A tryptophan stands out on the strands that form this site on the DUF3127 domain-containing protein from Parabacteroides, in a surface that mixes hydrophobic and charged side chains. The binder is a helical miniprotein of 68 residues. Every structure and change in binding described here is computed by a predictive model, not measured.

Target sequence: MANTITGKIAYIGPIQQIPSKNGGNPFVKREIVIDSTRFDPYTGERDKFENFPLFEFSGDKCADLDNFQVNDVVTVSFDIQGRKWVDAEGKTKYINSVRGYKIEARQQRIPQPAPQQQVVYQHQQPAYNPPMPPDFPPPPQDEPPF

Starting binder: GDDEYTLYTAEEIVEEIADYLKNEFGDSQEARDFAAAFKQFLEQNGGLMTLEKGMKDAFDIIDYWKNN

Predicted starting complex, target first:
């Protein structure tokens, strides 16, 4: 099963690159943060404990981010890559990278199982922030992650 | 002390991992070339970063450098 998360883009980082040592293709990396904060399904309240996962795109996949901007609602597919290393003091450390490999616009609201949430139909209105369906995070607050 | 909340410049990140780079590449021109290229890579993101972020980028670039 693929790992996916849906939310509103809070931040898109700059492209970073380094040339290969042999004159081949450069290594390219780019960061993106998705506001995936949940909402209470009964009250519609935004969870106090916010969720802003950061995803790293690299290589050919970095160009996929050029099609998006902050506040777009997207679904990101990702893998988790863990690394283990022993530092100079002999202490074992673990570091996780969340590697995005696919990003898609969420143009058709998938979770319309029973309730046709009138709010979803209102989301064709751009100036939205009424009581919203619990499936979407609110817009980010101008704070870049990292 | 120095923990996950301390923010570093690119130059400071390179200095903090100098012993790791020496263990990985030895005292060699490759180690110096890597350090210079890595510093420039970090500077492209601008601003300050945590040591953990710097180490993640270092590992990514070391893996890439070994294969390319």
């Amino acid at each position: 099963m693929a790992n996916t998360i849906t939310g509103k883009i809070a931040y898109i980082g700059p492209i970073q690159q380094i040339p290969s040592k042999n004159g081949g293709n450069p290594f390219v990396k780019r960061e993106i943060v998705i506001d995936s904060t949940r909402f209470d399904p009964y009250t519609g309240e935004r969870d106090k404990f916010e969720n802003f996962p950061l995803f790293e795109f690299s290589g050919d996949k970095c160009a996929d981010l050029d099609n998006f901007q902050v506040n777009d609602v997207v679904t990101v597919s990702f893998d988790i890559q863990g690394r283990k290393w022993v530092d100079a003091e002999g202490k074992t450390k673990y570091i996780n990278s969340v590697r995005g490999y696919k990003i898609e616009a969420r143009q058709q609201r998938i979770p319309q199982p029973a309730p046709q949430q009138q709010v979803v139909y209102q989301h064709q209105q751009p100036a939205y922030n009424p009581p919203m369906p619990p499936d979407f995070p609110p817009p980010p607050q101008d704070e870049p992650p990292f | 002390g120095d923990d996950e909340y301390t923010l570093y410049t690119a130059e400071e990140i390179v200095e903090e991992i100098a012993d790791y780079l020496k263990n990985e590449f030895g005292d060699s021109q490759e180690a110096r070339d890597f350090a210079a290229a890595f510093k420039q890579f970090l500077e492209q993101n601008g601003g300050l970063m945590t040591l953990e972020k710097g180490m993640k980028d270092a590992f990514d670039i070391i893996d890439y450098w070994k294969n390319n």

Names such as W85, that tryptophan, always denote target residues, while binder residues are given by position. Each candidate is built from the incumbent, the best design so far, and compared with it.

## Candidate 1

The substitution is D to Y at position 57, where the helix 3 aspartate forms a salt bridge with K29 but lies near the like-charged E56. Predicted affinity is essentially unchanged, and the incumbent stays. The tyrosine packs and hydrogen-bonds against Q16, perhaps offsetting the lost bridge.

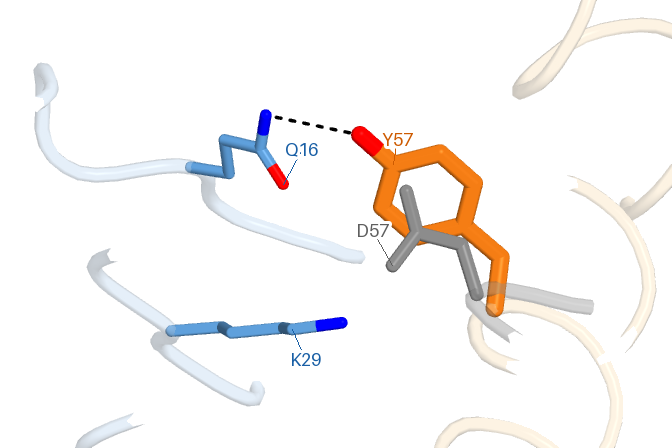
D to Y at position 57 beside target Q16 and K29, with the old side chain gray, the new one orange and target residues blue. These views use one predicted model apiece and draw its polar contacts as dashes; only those that persist from model to model count as bonds in the text.

## Candidate 2

The same K29 partner changes again, D to L at position 57. Predicted affinity holds level, so the aspartate remains. Leucine only grazes Q16, I18 and K29, suggesting that the aspartate's attraction and repulsion roughly cancel.

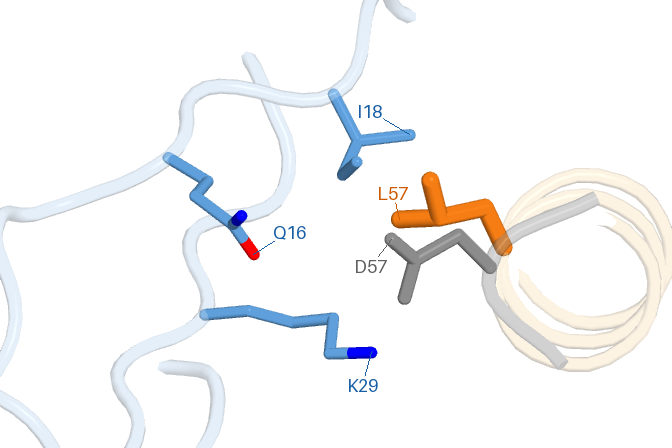
D to L at position 57, with target Q16, I18 and K29.

## Candidate 3

Three substitutions arrive together: F to Q at position 38, Q to L at 44 and D to R at 63. The old residues respectively brush I18, contact Q16 and the Q17 backbone, and pair with R83. Predicted affinity decreases sharply, and the candidate is dropped. No reliable binding arrangement emerges. An arginine facing R83 could repel it, but the three effects cannot be separated.

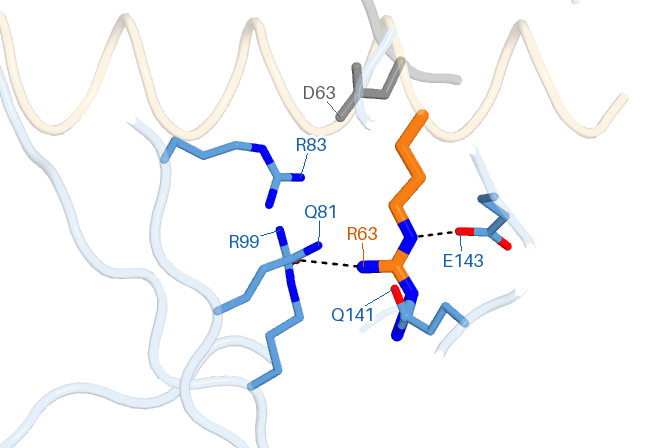
D to R at position 63, with target Q81, R83, R99, Q141 and E143.

## Candidate 4

In helix 2, A to V at position 37 enlarges a side chain resting on I18. There is no appreciable change in predicted affinity, and alanine stays. Valine meets the same residue while position 41 loses some contacts, so the extra bulk seems to buy nothing.

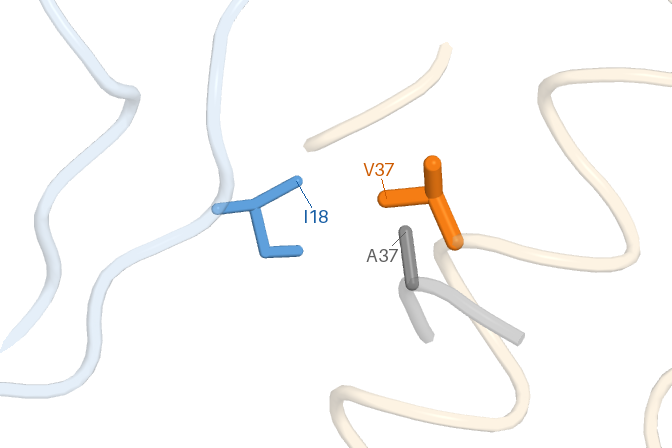
A to V at position 37, with target I18.

## Candidate 5

D to Y at position 60 replaces an aspartate that touches F27 and bridges K29, R83 and R99, close to E56. Predicted affinity stays about the same, as does the incumbent. The ring lies against F27, K29, E56, S58 and R99 and hydrogen-bonds to S58, which may compensate for three lost salt bridges.

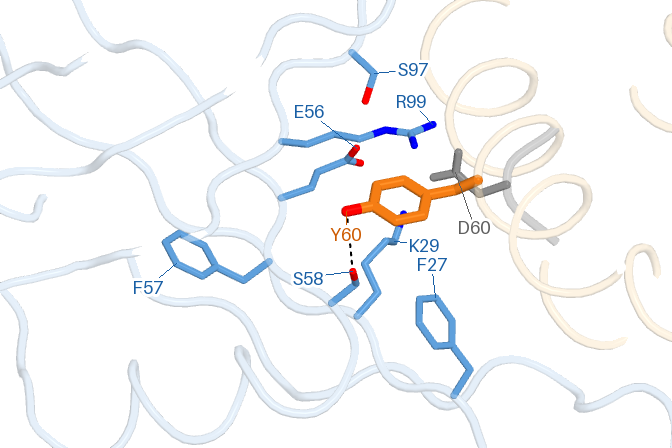
D to Y at position 60, with target F27, K29, E56, S58 and R99 among those drawn.

## Candidate 6

L to N at position 42 alters a helix 2 residue that scarcely reaches Q16. Predicted affinity is steady, and leucine is retained. Asparagine finds no lasting partner, as befits a peripheral position.

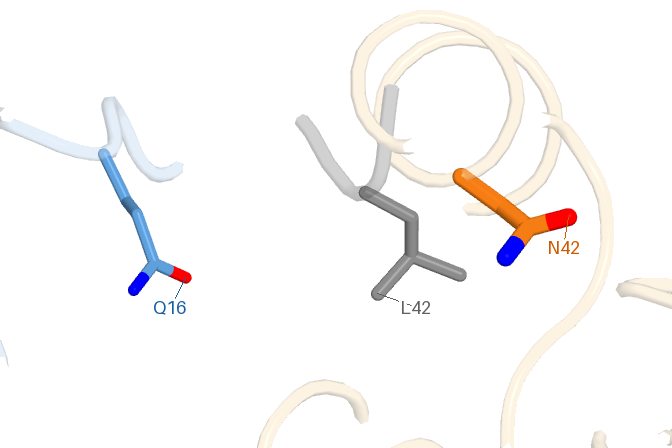
L to N at position 42, with target Q16.

## Candidate 7

This candidate combines F to K at position 38, L to F at 42 and D to K at 57. The first two old residues skim I18 and Q16, and the third pairs with K29. Predicted affinity decreases, leaving the incumbent in place. None of the replacements holds a target contact. Losing the phenylalanine might loosen the binder's own packing, though no single cause is isolated.

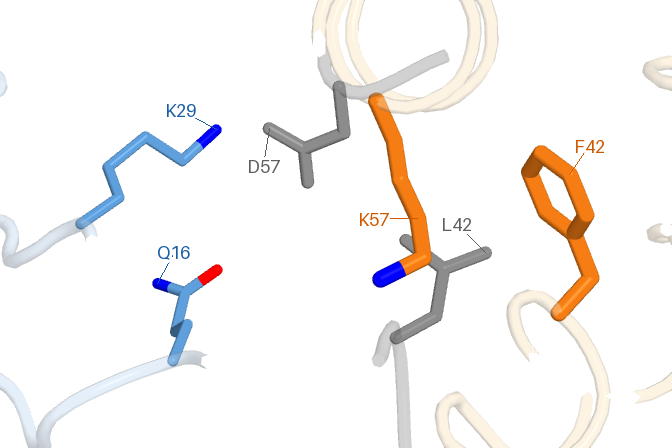
D to K at position 57 and L to F at 42, with target Q16 and K29.

## Candidate 8

The substitutions are L to D at position 42, E to H at 52 and I to L at 61. Beforehand, these positions graze Q16, rest on I95, and pack against I18 and F27, respectively. The set lowers predicted affinity and is discarded. The aspartate has no stable contact, histidine keeps I95, and the new leucine trades F27 for P19. A poorer fit to the I18 and F27 patch is one possible cause.

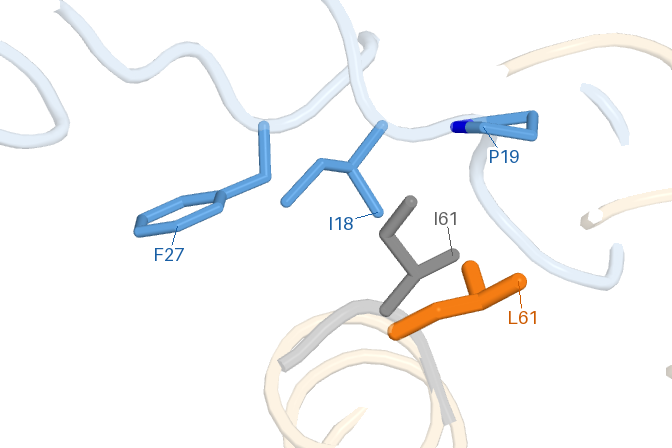
I to L at position 61, with target I18, P19 and F27.

## Candidate 9

D to V at position 57 puts a branched side chain in place of the bridge to K29. Predicted affinity remains comparable, and the incumbent stands. The binder shifts, with valine just reaching I18. Again, this salt bridge appears dispensable.

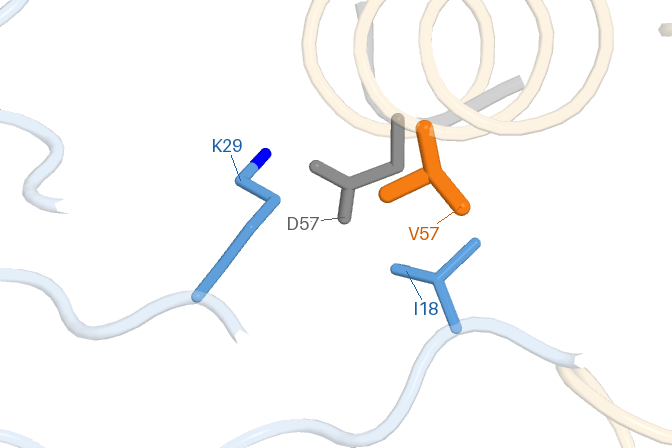
D to V at position 57, with target I18 and K29.

## Candidate 10

N to G at position 45 removes a helix 2 side chain that packs against Q16. Predicted affinity increases, making this the incumbent. Glycine only brushes P14 and Q16, but new hydrogen bonds link position 56 to the N96 backbone and the backbone of position 68 to S20. Removing bulk may let the binder settle better.

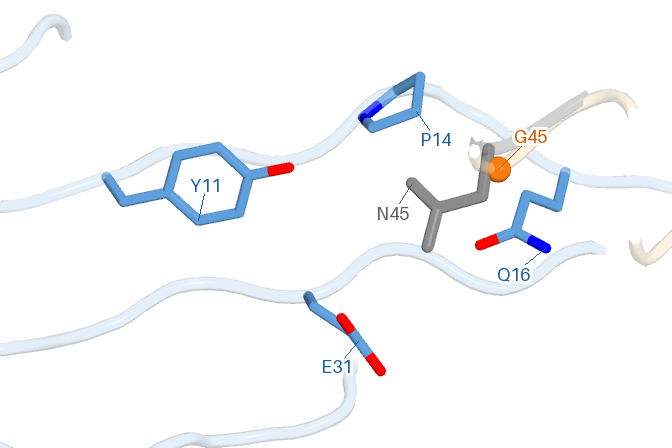
N to G at position 45, with target Y11, P14, Q16 and E31.

## Candidate 11

Helix 3 receives K to S at position 56, D to Y at 57 and Y to F at 64. The lysine contacts E56, I95 and the N96 backbone, and the aspartate bridges K29. The old tyrosine packs on S20, P26 and F27 and hydrogen-bonds to the target backbone there.

An increase in predicted affinity carries all three forward. Serine lightly touches I95 and S97, while the lysine at position 53 takes over pairing with E56. The new tyrosine packs against K29 and E56 and hydrogen-bonds to E31. Phenylalanine keeps its predecessor's packing without the hydrogen bonds. Since tyrosine at 57 was neutral alone, any benefit from it probably depends on the other changes, including glycine at 45.

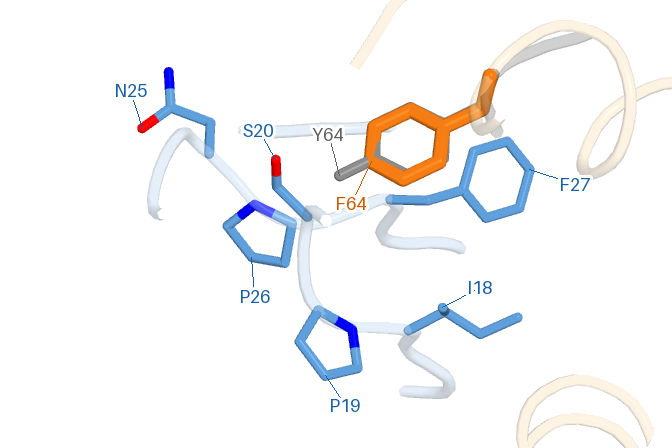
Y to F at position 64, with target I18, P19, S20, N25, P26 and F27.

## Candidate 12

K to E at position 53, F to L at 59 and D to N at 60 come together. The lysine pairs with E56, the phenylalanine covers R83, W85 and I95, and the aspartate bridges K29, R83 and R99. Predicted affinity decreases steeply, so none is kept. The binder moves, glutamate has no steady partner, leucine retains only R83, and asparagine hydrogen-bonds to R83 and R99. Losing charge pairing and aromatic packing at once is a likely explanation.

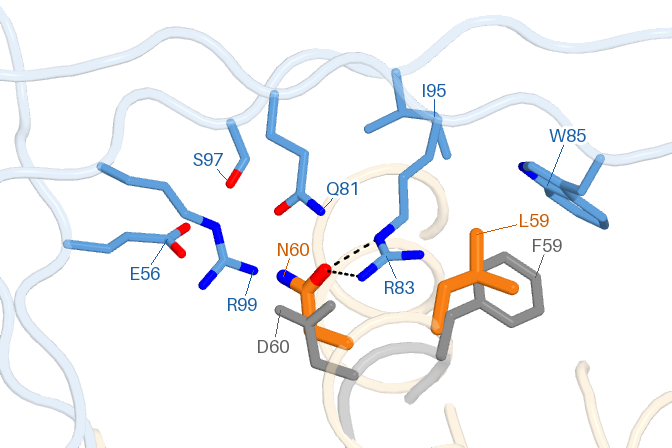
D to N at position 60 and F to L at 59, with target R83, W85, I95 and R99 among those drawn.

## Candidate 13

Here the substitutions are L to V at position 51, Y to N at 57 and F to M at 64. The leucine grazes K93, the tyrosine engages K29, E31 and E56, and the phenylalanine lies on S20, P26 and F27. A large decrease in predicted affinity rules them out. Valine loses touch, asparagine offers only a hydrogen bond to K29, and methionine gives up P26. The two rings may supply packing that these replacements cannot.

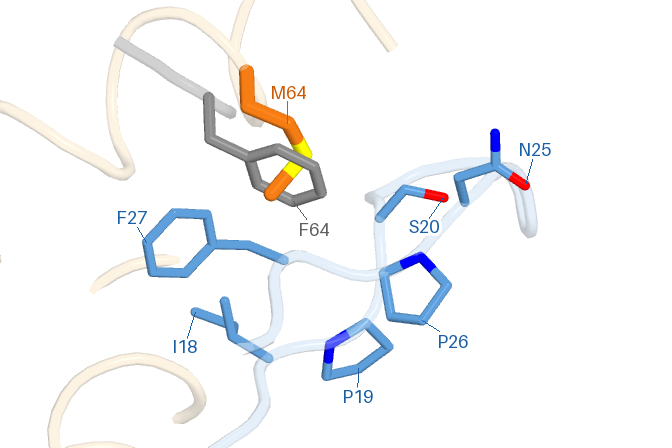
F to M at position 64, with target S20, P26 and F27 among those drawn.

## Candidate 14

F to Y at position 41 accompanies Y to K at 57 and F to L at 64. Position 41 spans Q16, Q17, I18, F27 and K29, position 57 meets K29, E31 and E56, and position 64 covers S20, P26 and F27. Predicted affinity decreases, and the incumbent remains. The new tyrosine hydrogen-bonds to E56 but packs only on Q16 and I18, and leucine keeps only F27. Lysine bridges E31 and E56, yet positions 53 and 60 lose their bridges to E56 and R83. The new polar contacts apparently fail to repay these losses.

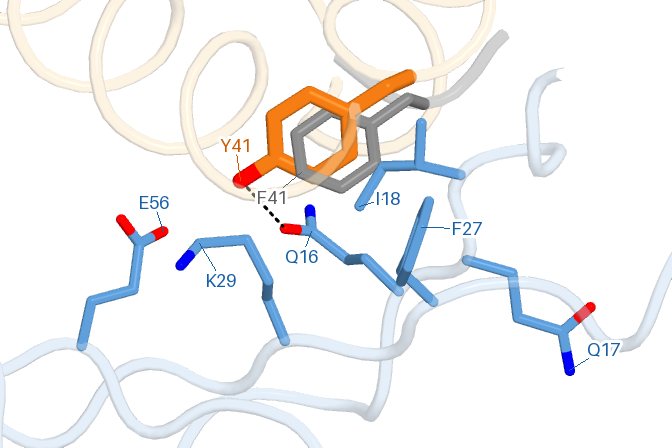
F to Y at position 41, with target Q16, Q17, I18, F27, K29 and E56.

## Candidate 15

G to N at position 45 joins E to A at 52 and Y to N at 57. The glycine sits near P14 and Q16, the glutamate rests on I95, and the tyrosine contacts K29, E31 and E56. Predicted affinity decreases greatly, and the set is rejected. Asparagine at 45 hydrogen-bonds to Q16, but positions 41 and 44 each lose a contact with that residue. Alanine hardly reaches W85 and I95, and position 57 bonds only to K29. Undoing the earlier glycine gain probably contributes.

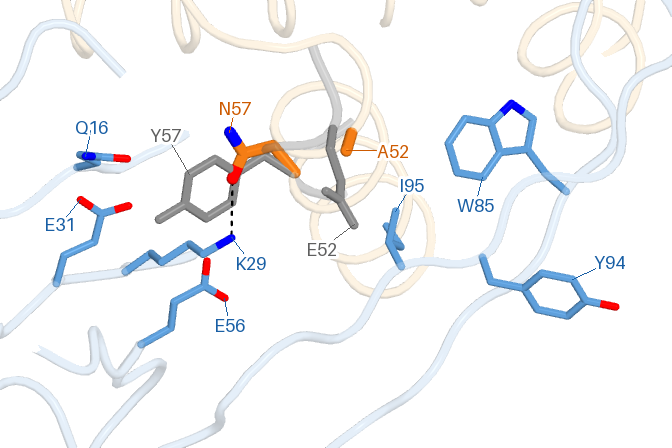
Y to N at position 57 and E to A at 52, with target K29, E31, E56, W85 and I95 among those drawn.

## Candidate 16

The substitutions are Y to F at position 20 in helix 1, E to D at 52 and N to Q at 68. The tyrosine has no regular contact, the glutamate packs on I95, and the terminal asparagine hydrogen-bonds through its backbone to N22. Predicted affinity increases, and all three are adopted. Phenylalanine brushes W85 and aspartate keeps I95. Glutamine retains the N22 bond and adds packing and hydrogen bonds with S20 and K21. Its longer reach is a plausible source of the gain, though it is not tested alone.

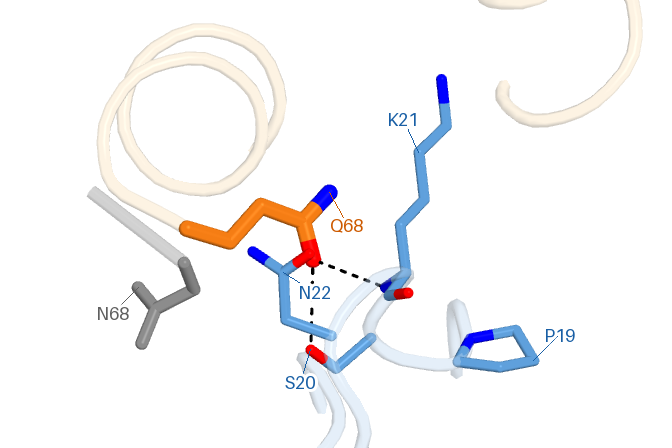
N to Q at position 68, with target P19, S20, K21 and N22.

## What the target asks of a binder

Candidate 16 is the best design overall, with a confidently modelled interface and a predicted affinity far above the starting binder's. It carries F at position 20, G at 45, D at 52, S at 56, Y at 57, F at 64 and Q at 68.

Final binder: GDDEYTLYTAEEIVEEIADFLKNEFGDSQEARDFAAAFKQFLEQGGGLMTLDKGMSYAFDIIDFWKNQ

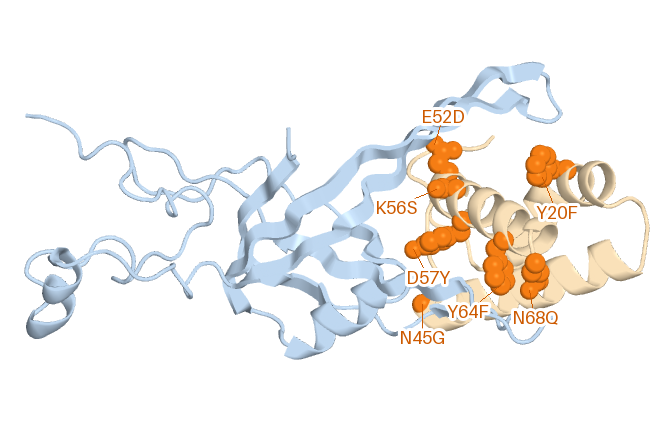
The final complex, with the target pale blue, the binder pale orange and side chains that differ from the start as orange spheres.

The predictions favor hydrophobic cover on two patches: phenylalanines at 41 and 64 with isoleucine at 61 over I18 and F27, and methionine at 55 with phenylalanine at 59 over W85 and I95. Between them, the preferred design places tyrosine at 57 against K29, E31 and E56, lysine at 53 opposite E56, and aspartates at 60 and 63 facing the basic group of K29, R83 and R99, although tyrosine is tolerated at 60. At the edges, the predictions favor glycine at 45, the only substitution to help on its own, and glutamines at 44 and 68 that hydrogen-bond to the target backbone.

They disfavor combinations that strip the rings from 57, 59 or 64, reverse the charge at 53 or 63, or restore asparagine at 45. Those warnings come largely from grouped substitutions, so each position's share remains uncertain.